# Fitting a nanobody to a phage associated protein

The helical site on this target, a phage associated protein, mixes oily side chains with charged ones. The chemical problem is to cover such a surface without paying too much to strip water from its charges.

Target sequence: MNYIHFFSVELPDFMARNNQVAQTLGFGSERYWFWTVDAIAEICKKYHDDELVVKQFGLLFEWLEKQAEGVAQ

Starting nanobody: QVQLVESGGALVQPGGSLRLSCAASGFTFDTLQMSWYRQAPGKEREWVAAIYVVIDRRSYEDSVKGRFTISRDDARNTVYLQMNSLKPEDTAVYYCARFVKEDDEDELYWGQGTQVTVSS

Predicted structure:
Amino acid sequence: MNYIHFFSVELPDFMARNNQVAQTLGFGSERYWFWTVDAIAEICKKYHDDELVVKQFGLLFEWLEKQAEGVAQ
Amino acid sequence: QVQLVESGGALVQPGGSLRLSCAASGFTFDTLQMSWYRQAPGKEREWVAAIYVVIDRRSYEDSVKGRFTISRDDARNTVYLQMNSLKPEDTAVYYCARFVKEDDEDELYWGQGTQVTVSS
Repeated sequence: MNYIHFFSVELPDFMARNNQVAQTLGFGSERYWFWTVDAIAEICKKYHDDELVVKQFGLLFEWLEKQAEGVAQ
Repeated sequence: QVQLVESGGALVQPGGSLRLSCAASGFTFDTLQMSWYRQAPGKEREWVAAIYVVIDRRSYEDSVKGRFTISRDDARNTVYLQMNSLKPEDTAVYYCARFVKEDDEDELYWGQGTQVTVSS
């Protein structure tokens, strides 16, 4: 397992794509969550559901949900 | 192919409980997300709850948090929505929804819905 690559490449790439999708689909929209969960699932599968990778995305997803609850920004 | 069938909707009194079921077949997708939505008369469909199996997370809309519990039985390919402390505002047709990713197609698929009515 290459955690340095996950944190330095994979996760930042995901966040960049997520920001683009949020602008395109509307942050917190139904299609945004669909795309976000699909992207997370693909990465988790790529890392064979590694416990650290899964838990990192769990924390990140919780943070995104909290941002969406506060957003009419 | 995916097929979703909701059941368990009924007429109940305020304060009552119901458990909705969503039977799913053809589970071949890479994304593991199951959601419940509801549509009240004259309103747009709204999200209620979701279970994200890959990250072991359950999420709820604020108005149902603490009252509703989403769960999944992997062996039976069935998702449940346990609804407690029901209110008239919970009256709606409830749909389970499932993300299906096939080649060039990313869609939420809906069941036919089950009617929940909360009334005295």

All structures and binding outcomes here are computational estimates, and none has been measured. Numbering runs sequentially along each chain rather than by an antibody scheme. Each candidate makes swaps in the incumbent, the best binder so far, which at first is the starting nanobody.

## 1. Positions 54 and 99

Problem: What follows from V to M at position 54 in CDR2 and F to M at position 99 in CDR3?

Solution: The candidate scores below the incumbent. Neither has a reliably modelled placement on the target, so contacts cannot explain why.

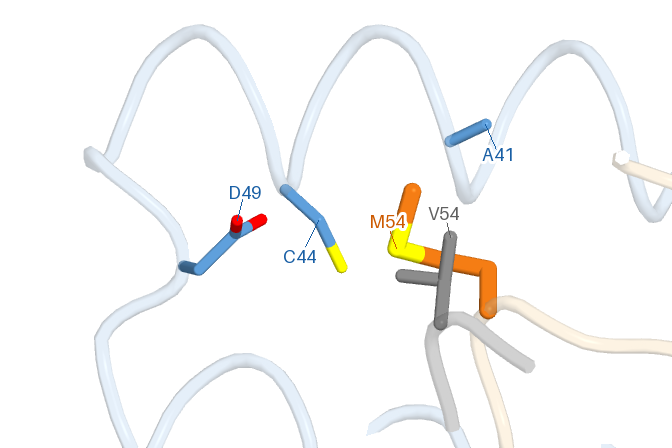
V to M at position 54, with the old side chain gray, the new one orange, and target A41, C44 and D49 blue. Throughout, dashed lines are the polar contacts of just the one model drawn; the text goes by what most predictions agree on, which may be fewer bonds.

## 2. Position 108

Problem: How does L to D at position 108 in CDR3 fare?

Solution: It is predicted to bind worse. An acid replaces a hydrophobic side chain, but the binding geometry is too uncertain to supply a reason.

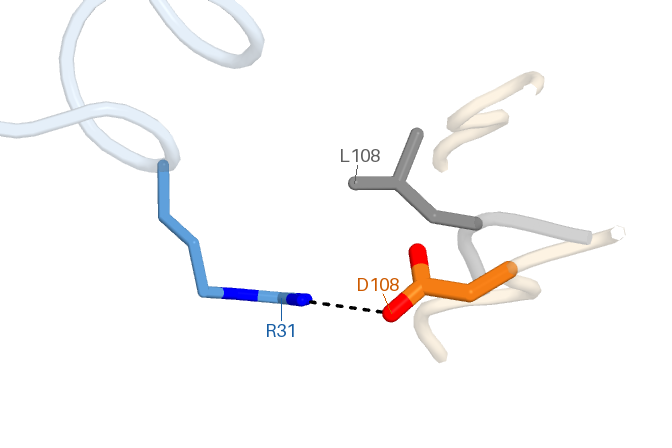
L to D at position 108 near target R31, with the old binder overlaid on the new pose.

## 3. Positions 30 and 59

Problem: What about D to Y at position 30 in CDR1 with S to D at position 59 in CDR2?

Solution: The pair is a predicted loss, again with no trustworthy contacts to interpret. The starting nanobody remains the incumbent.

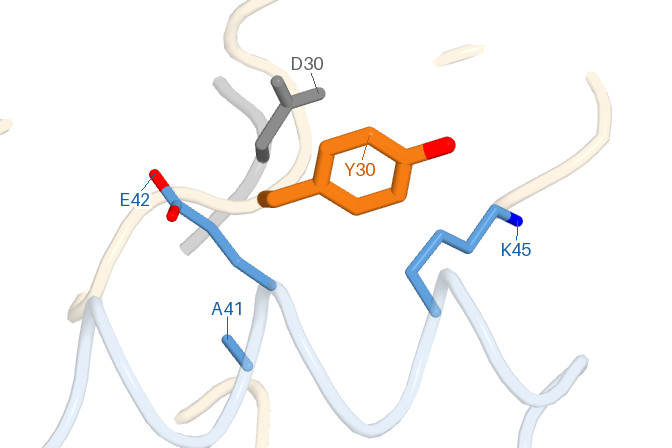
D to Y at position 30, with target A41, E42 and K45.

## 4. Position 59

Problem: What does S to R at position 59 do?

Solution: It brings a large predicted gain and is carried forward. The nanobody now has a well-defined placement, with its R59 forming salt bridges to target E30 and E65 and resting against W33, F61 and E65. Arginine probably suits this spot because its long stem can lie along aromatic rings while its positive tip reaches the acids.

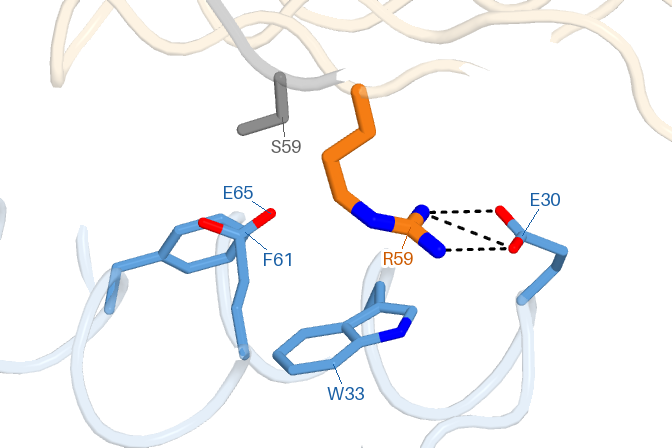
S to R at position 59, with target E30, W33, F61 and E65.

## 5. Positions 33 and 54

Problem: How do Q to R at position 33 in CDR1 and V to Y at position 54 affect binding?

Solution: They are predicted to impair it greatly. In the incumbent, Q33 lies against target F34 and V37, and binder V54 against target A41 and C44. The candidate has no dependable placement. Added charge or bulk may fit these nonpolar patches poorly, but neither swap can be singled out.

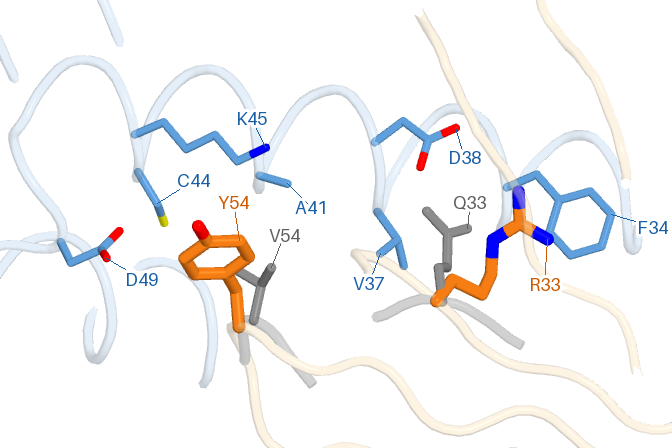
Q to R at position 33 and V to Y at position 54, with target residues including F34, V37, A41 and C44.

## 6. Positions 52 and 57

Problem: Within CDR2, what comes of Y to L at position 52 plus R to W at position 57?

Solution: This candidate scores far below the incumbent. Before the swaps, binder Y52 meets target V37 and F61, while binder R57 lies on target F61 and pairs with E62 and E65. Afterwards the placement is uncertain. Tryptophan cannot form those salt bridges, which may matter, though leucine could also contribute.

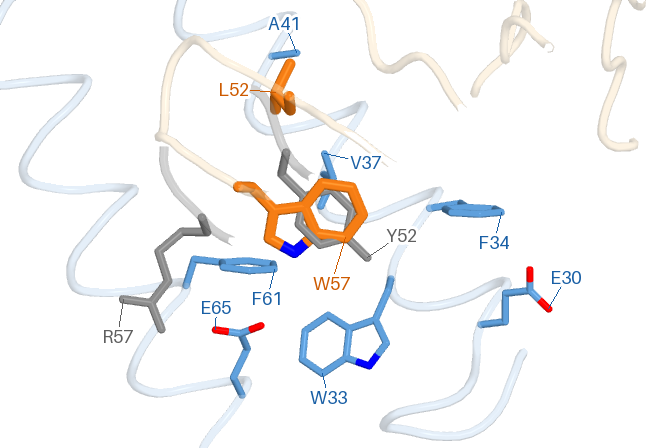
Y to L at position 52 and R to W at position 57, with target residues including V37, F61 and E65.

## 7. Position 52

Problem: How does Y to I at position 52 compare with the incumbent?

Solution: It is predicted to bind more tightly and becomes the incumbent. Isoleucine touches target V37 and F61 as tyrosine does, but the nanobody shifts. Binder D30 gains a salt bridge to target K45, binder L32 settles against target D38, and framework Y37 replaces binder W47 in hydrogen bonding to target E30. Binder Q33 draws away from target F34 and V37. The smaller side chain may permit a better overall seating.

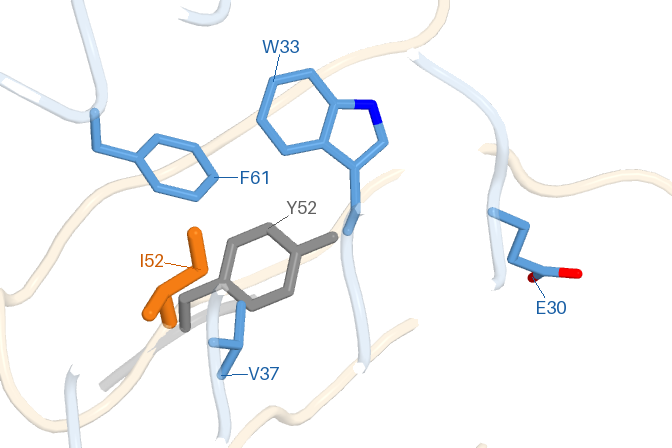
Y to I at position 52, with target E30, W33, V37 and F61.

## 8. Positions 32 and 99

Problem: What results from L to R at position 32 in CDR1 and F to W at position 99?

Solution: The result is a large predicted loss. Binder R32 exchanges leucine's packing on target D38 for salt bridges to D38 and E42 and contact with A41. Binder W99 keeps target F34 and adds E30 and R31. However, binder D30 loses its bridge to target K45. Extra contacts evidently need not help, and the cause remains unresolved.

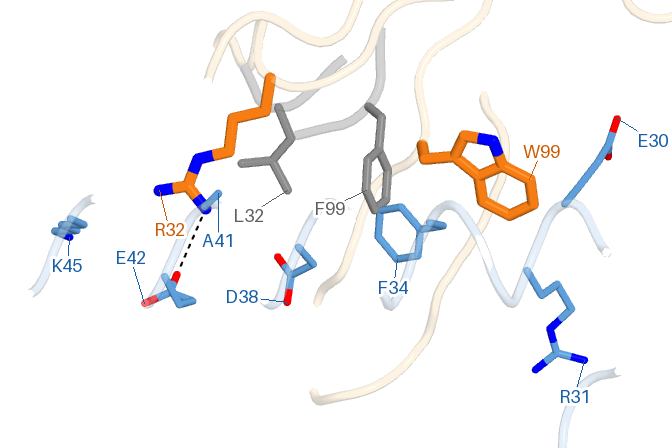
L to R at position 32 and F to W at position 99, with target residues including R31, F34, D38 and E42.

## 9. Position 101

Problem: What is the effect of K to I at position 101 in CDR3?

Solution: The candidate is predicted to bind much more weakly. Binder K101 forms a salt bridge with target D38, whereas isoleucine touches F34, W35 and D38 without offering a countercharge. The bridge from binder D30 to target K45 also disappears. These losses plausibly outweigh the new packing and the relief of repulsion elsewhere.

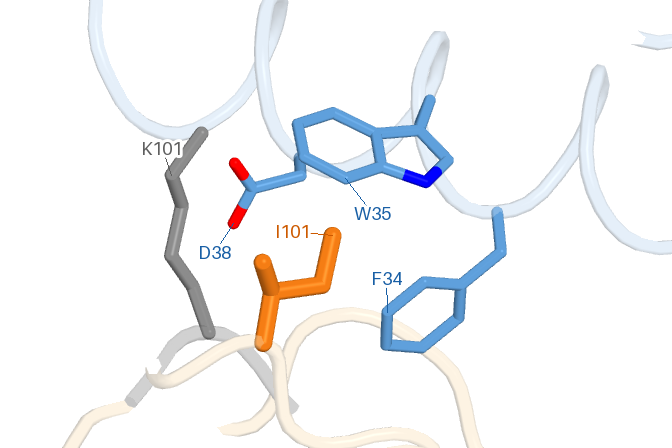
K to I at position 101 near target F34, W35 and D38, with the old binder overlaid on the new pose.

## 10. Position 99

Problem: Does F to Y at position 99 change anything?

Solution: Yes, it scores below the incumbent. Either ring rests on target F34, but with tyrosine, binder D30 no longer pairs with target K45. The added hydroxyl may disturb the seating, although the local contact does not show how.

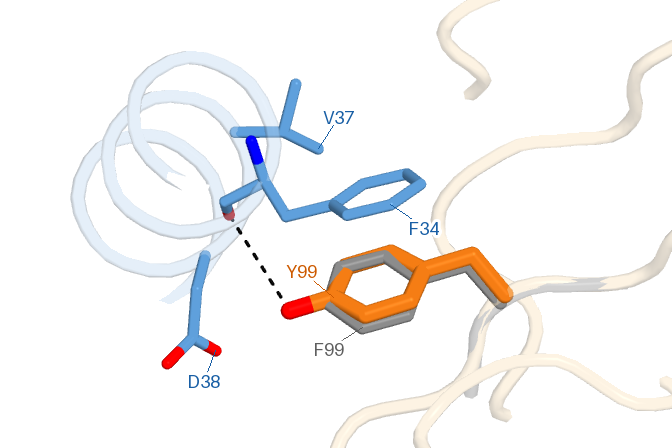
F to Y at position 99, with target F34, V37 and D38.

## 11. Positions 54 and 101

Problem: How do V to I at position 54 and K to Y at position 101 fare together?

Solution: The candidate is predicted to bind far worse. Binder I54 keeps target A41 and C44 and also reaches D49 and the target's own V54. Binder Y101 lies against target W35, giving up the salt bridge to D38. The previous swap at 101 makes that lost charge the likelier cause, but I54 is not tested alone.

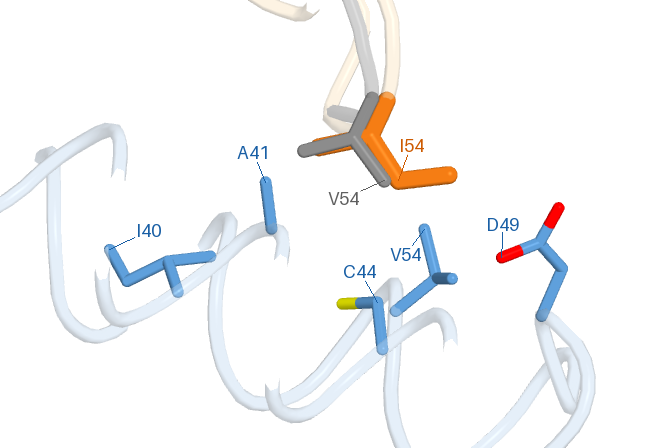
V to I at position 54, with target I40, A41, C44, D49 and V54.

## 12. Positions 59 and 99

Problem: What happens with R to T at position 59 plus F to Y at position 99?

Solution: A large predicted loss follows. Binder Y99 still meets target F34, but the short T59 only grazes target F61 and E65, losing arginine's salt bridge and its contact with W33. Since tyrosine alone costs less, removing arginine probably adds to the damage.

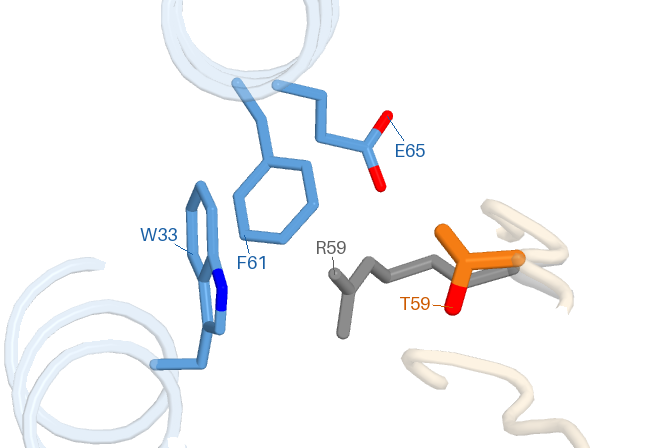
R to T at position 59, with target W33, F61 and E65.

## 13. Positions 33 and 57

Problem: Where do Q to M at position 33 and R to H at position 57 leave the design?

Solution: It scores above the incumbent and replaces it. Binder M33 fits against target F34 and V37, which glutamine only brushes. Binder H57 keeps target F61 and E62, and trades a salt bridge to E65 for packing and a hydrogen bond. Flexible, nonpolar methionine seems suited to its oily patch, but the credit belongs to the pair.

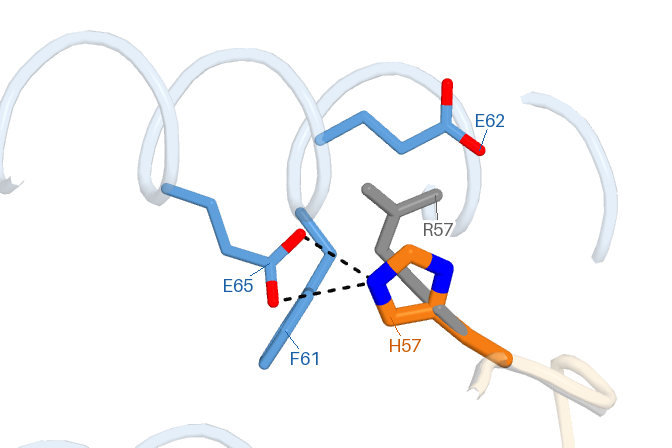
R to H at position 57, with target F61, E62 and E65.

## 14. Positions 57 and 106

Problem: What follows from H to R at position 57 and D to N at position 106 in CDR3?

Solution: Predicted binding is essentially unchanged, so the incumbent stays. Binder R57 regains its salt bridge to target E65. Binder N106 removes a negative charge near target D38 but hardly reaches that residue. The swaps may each be neutral, or they may cancel.

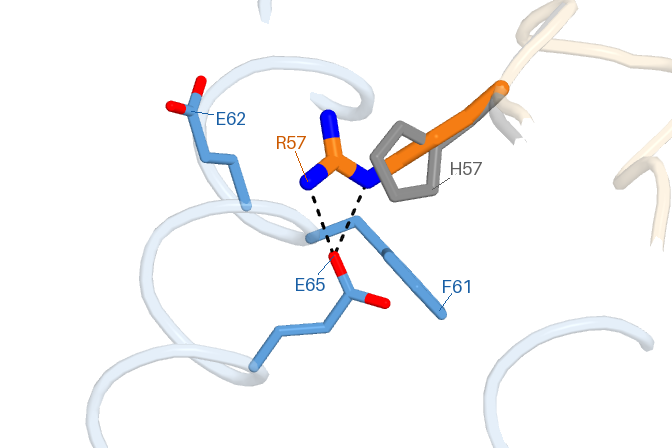
H to R at position 57, with target F61, E62 and E65.

## 15. Positions 32 and 33

Problem: What do L to F at position 32 and M to G at position 33 do?

Solution: They are predicted to impair binding severely. Binder F32 merely skims target D38 and A41, and glycine has no side chain to cover target F34 and V37. Despite new packing elsewhere, binder K101 loses its bridge to target D38 and approaches the positive R17. A looser CDR1 fit may be responsible, through either swap or both.

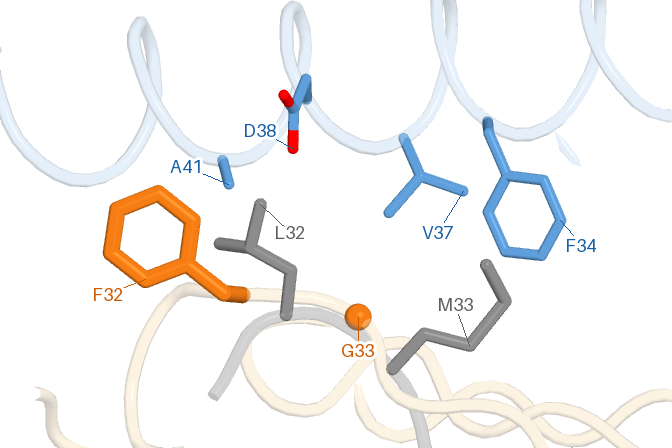
L to F at position 32 and M to G at position 33, with target F34, V37, D38 and A41.

## 16. Position 32

Problem: How does L to M at position 32 fare?

Solution: It scores far below the incumbent. Methionine contacts target A41 instead of D38, and binder D30 loses target K45. Binder K101 gains target W35 and binder D106 pairs with target R31, apparently without compensating. Leucine's branched shape may help hold CDR1 in place, consistent with the other candidates altered here.

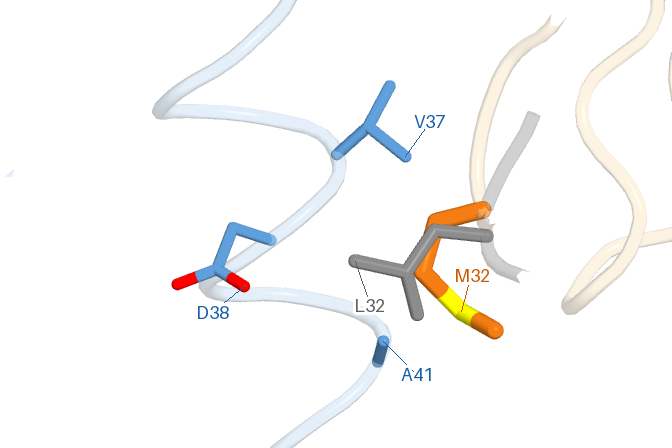
L to M at position 32, with target V37, D38 and A41.

## What this target wants

Candidate 13 is the best overall and is predicted to bind far better than the start. It carries Q to M at position 33, Y to I at position 52, R to H at position 57 and S to R at position 59.

Final sequence: QVQLVESGGALVQPGGSLRLSCAASGFTFDTLMMSWYRQAPGKEREWVAAIIVVIDHRRYEDSVKGRFTISRDDARNTVYLQMNSLKPEDTAVYYCARFVKEDDEDELYWGQGTQVTVSS

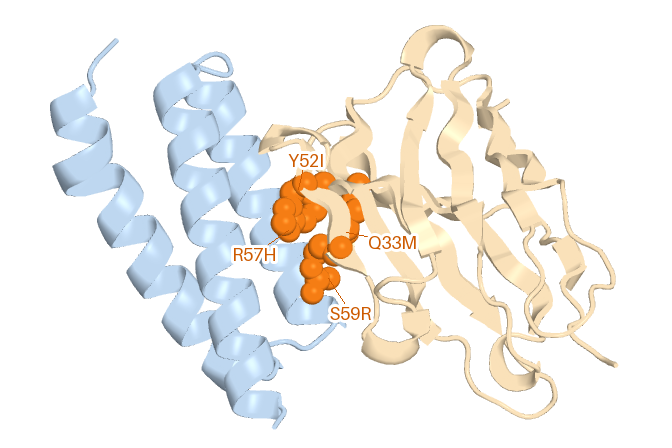
The final complex, with the target pale blue, the binder pale orange and side chains that differ from the start as orange spheres.

The predictions favor nonpolar side chains over the target's oily residues: binder M33 and F99 on target F34, a compact I52 on target V37 and F61, and binder V54 on target A41 and C44. Binder I55 and L108 extend this cover.

Around it, they favor complementary charges. Binder R59, the source of the largest predicted gain, pairs with target E65, binder K101 with target D38, and binder D30 with target K45. Position 57 appears to accept histidine or arginine as a partner for target E65.

The predictions argue against removing the positive charge at 59 or 101, replacing leucine at 32, or enlarging the ring at 99, even when a swap adds contacts.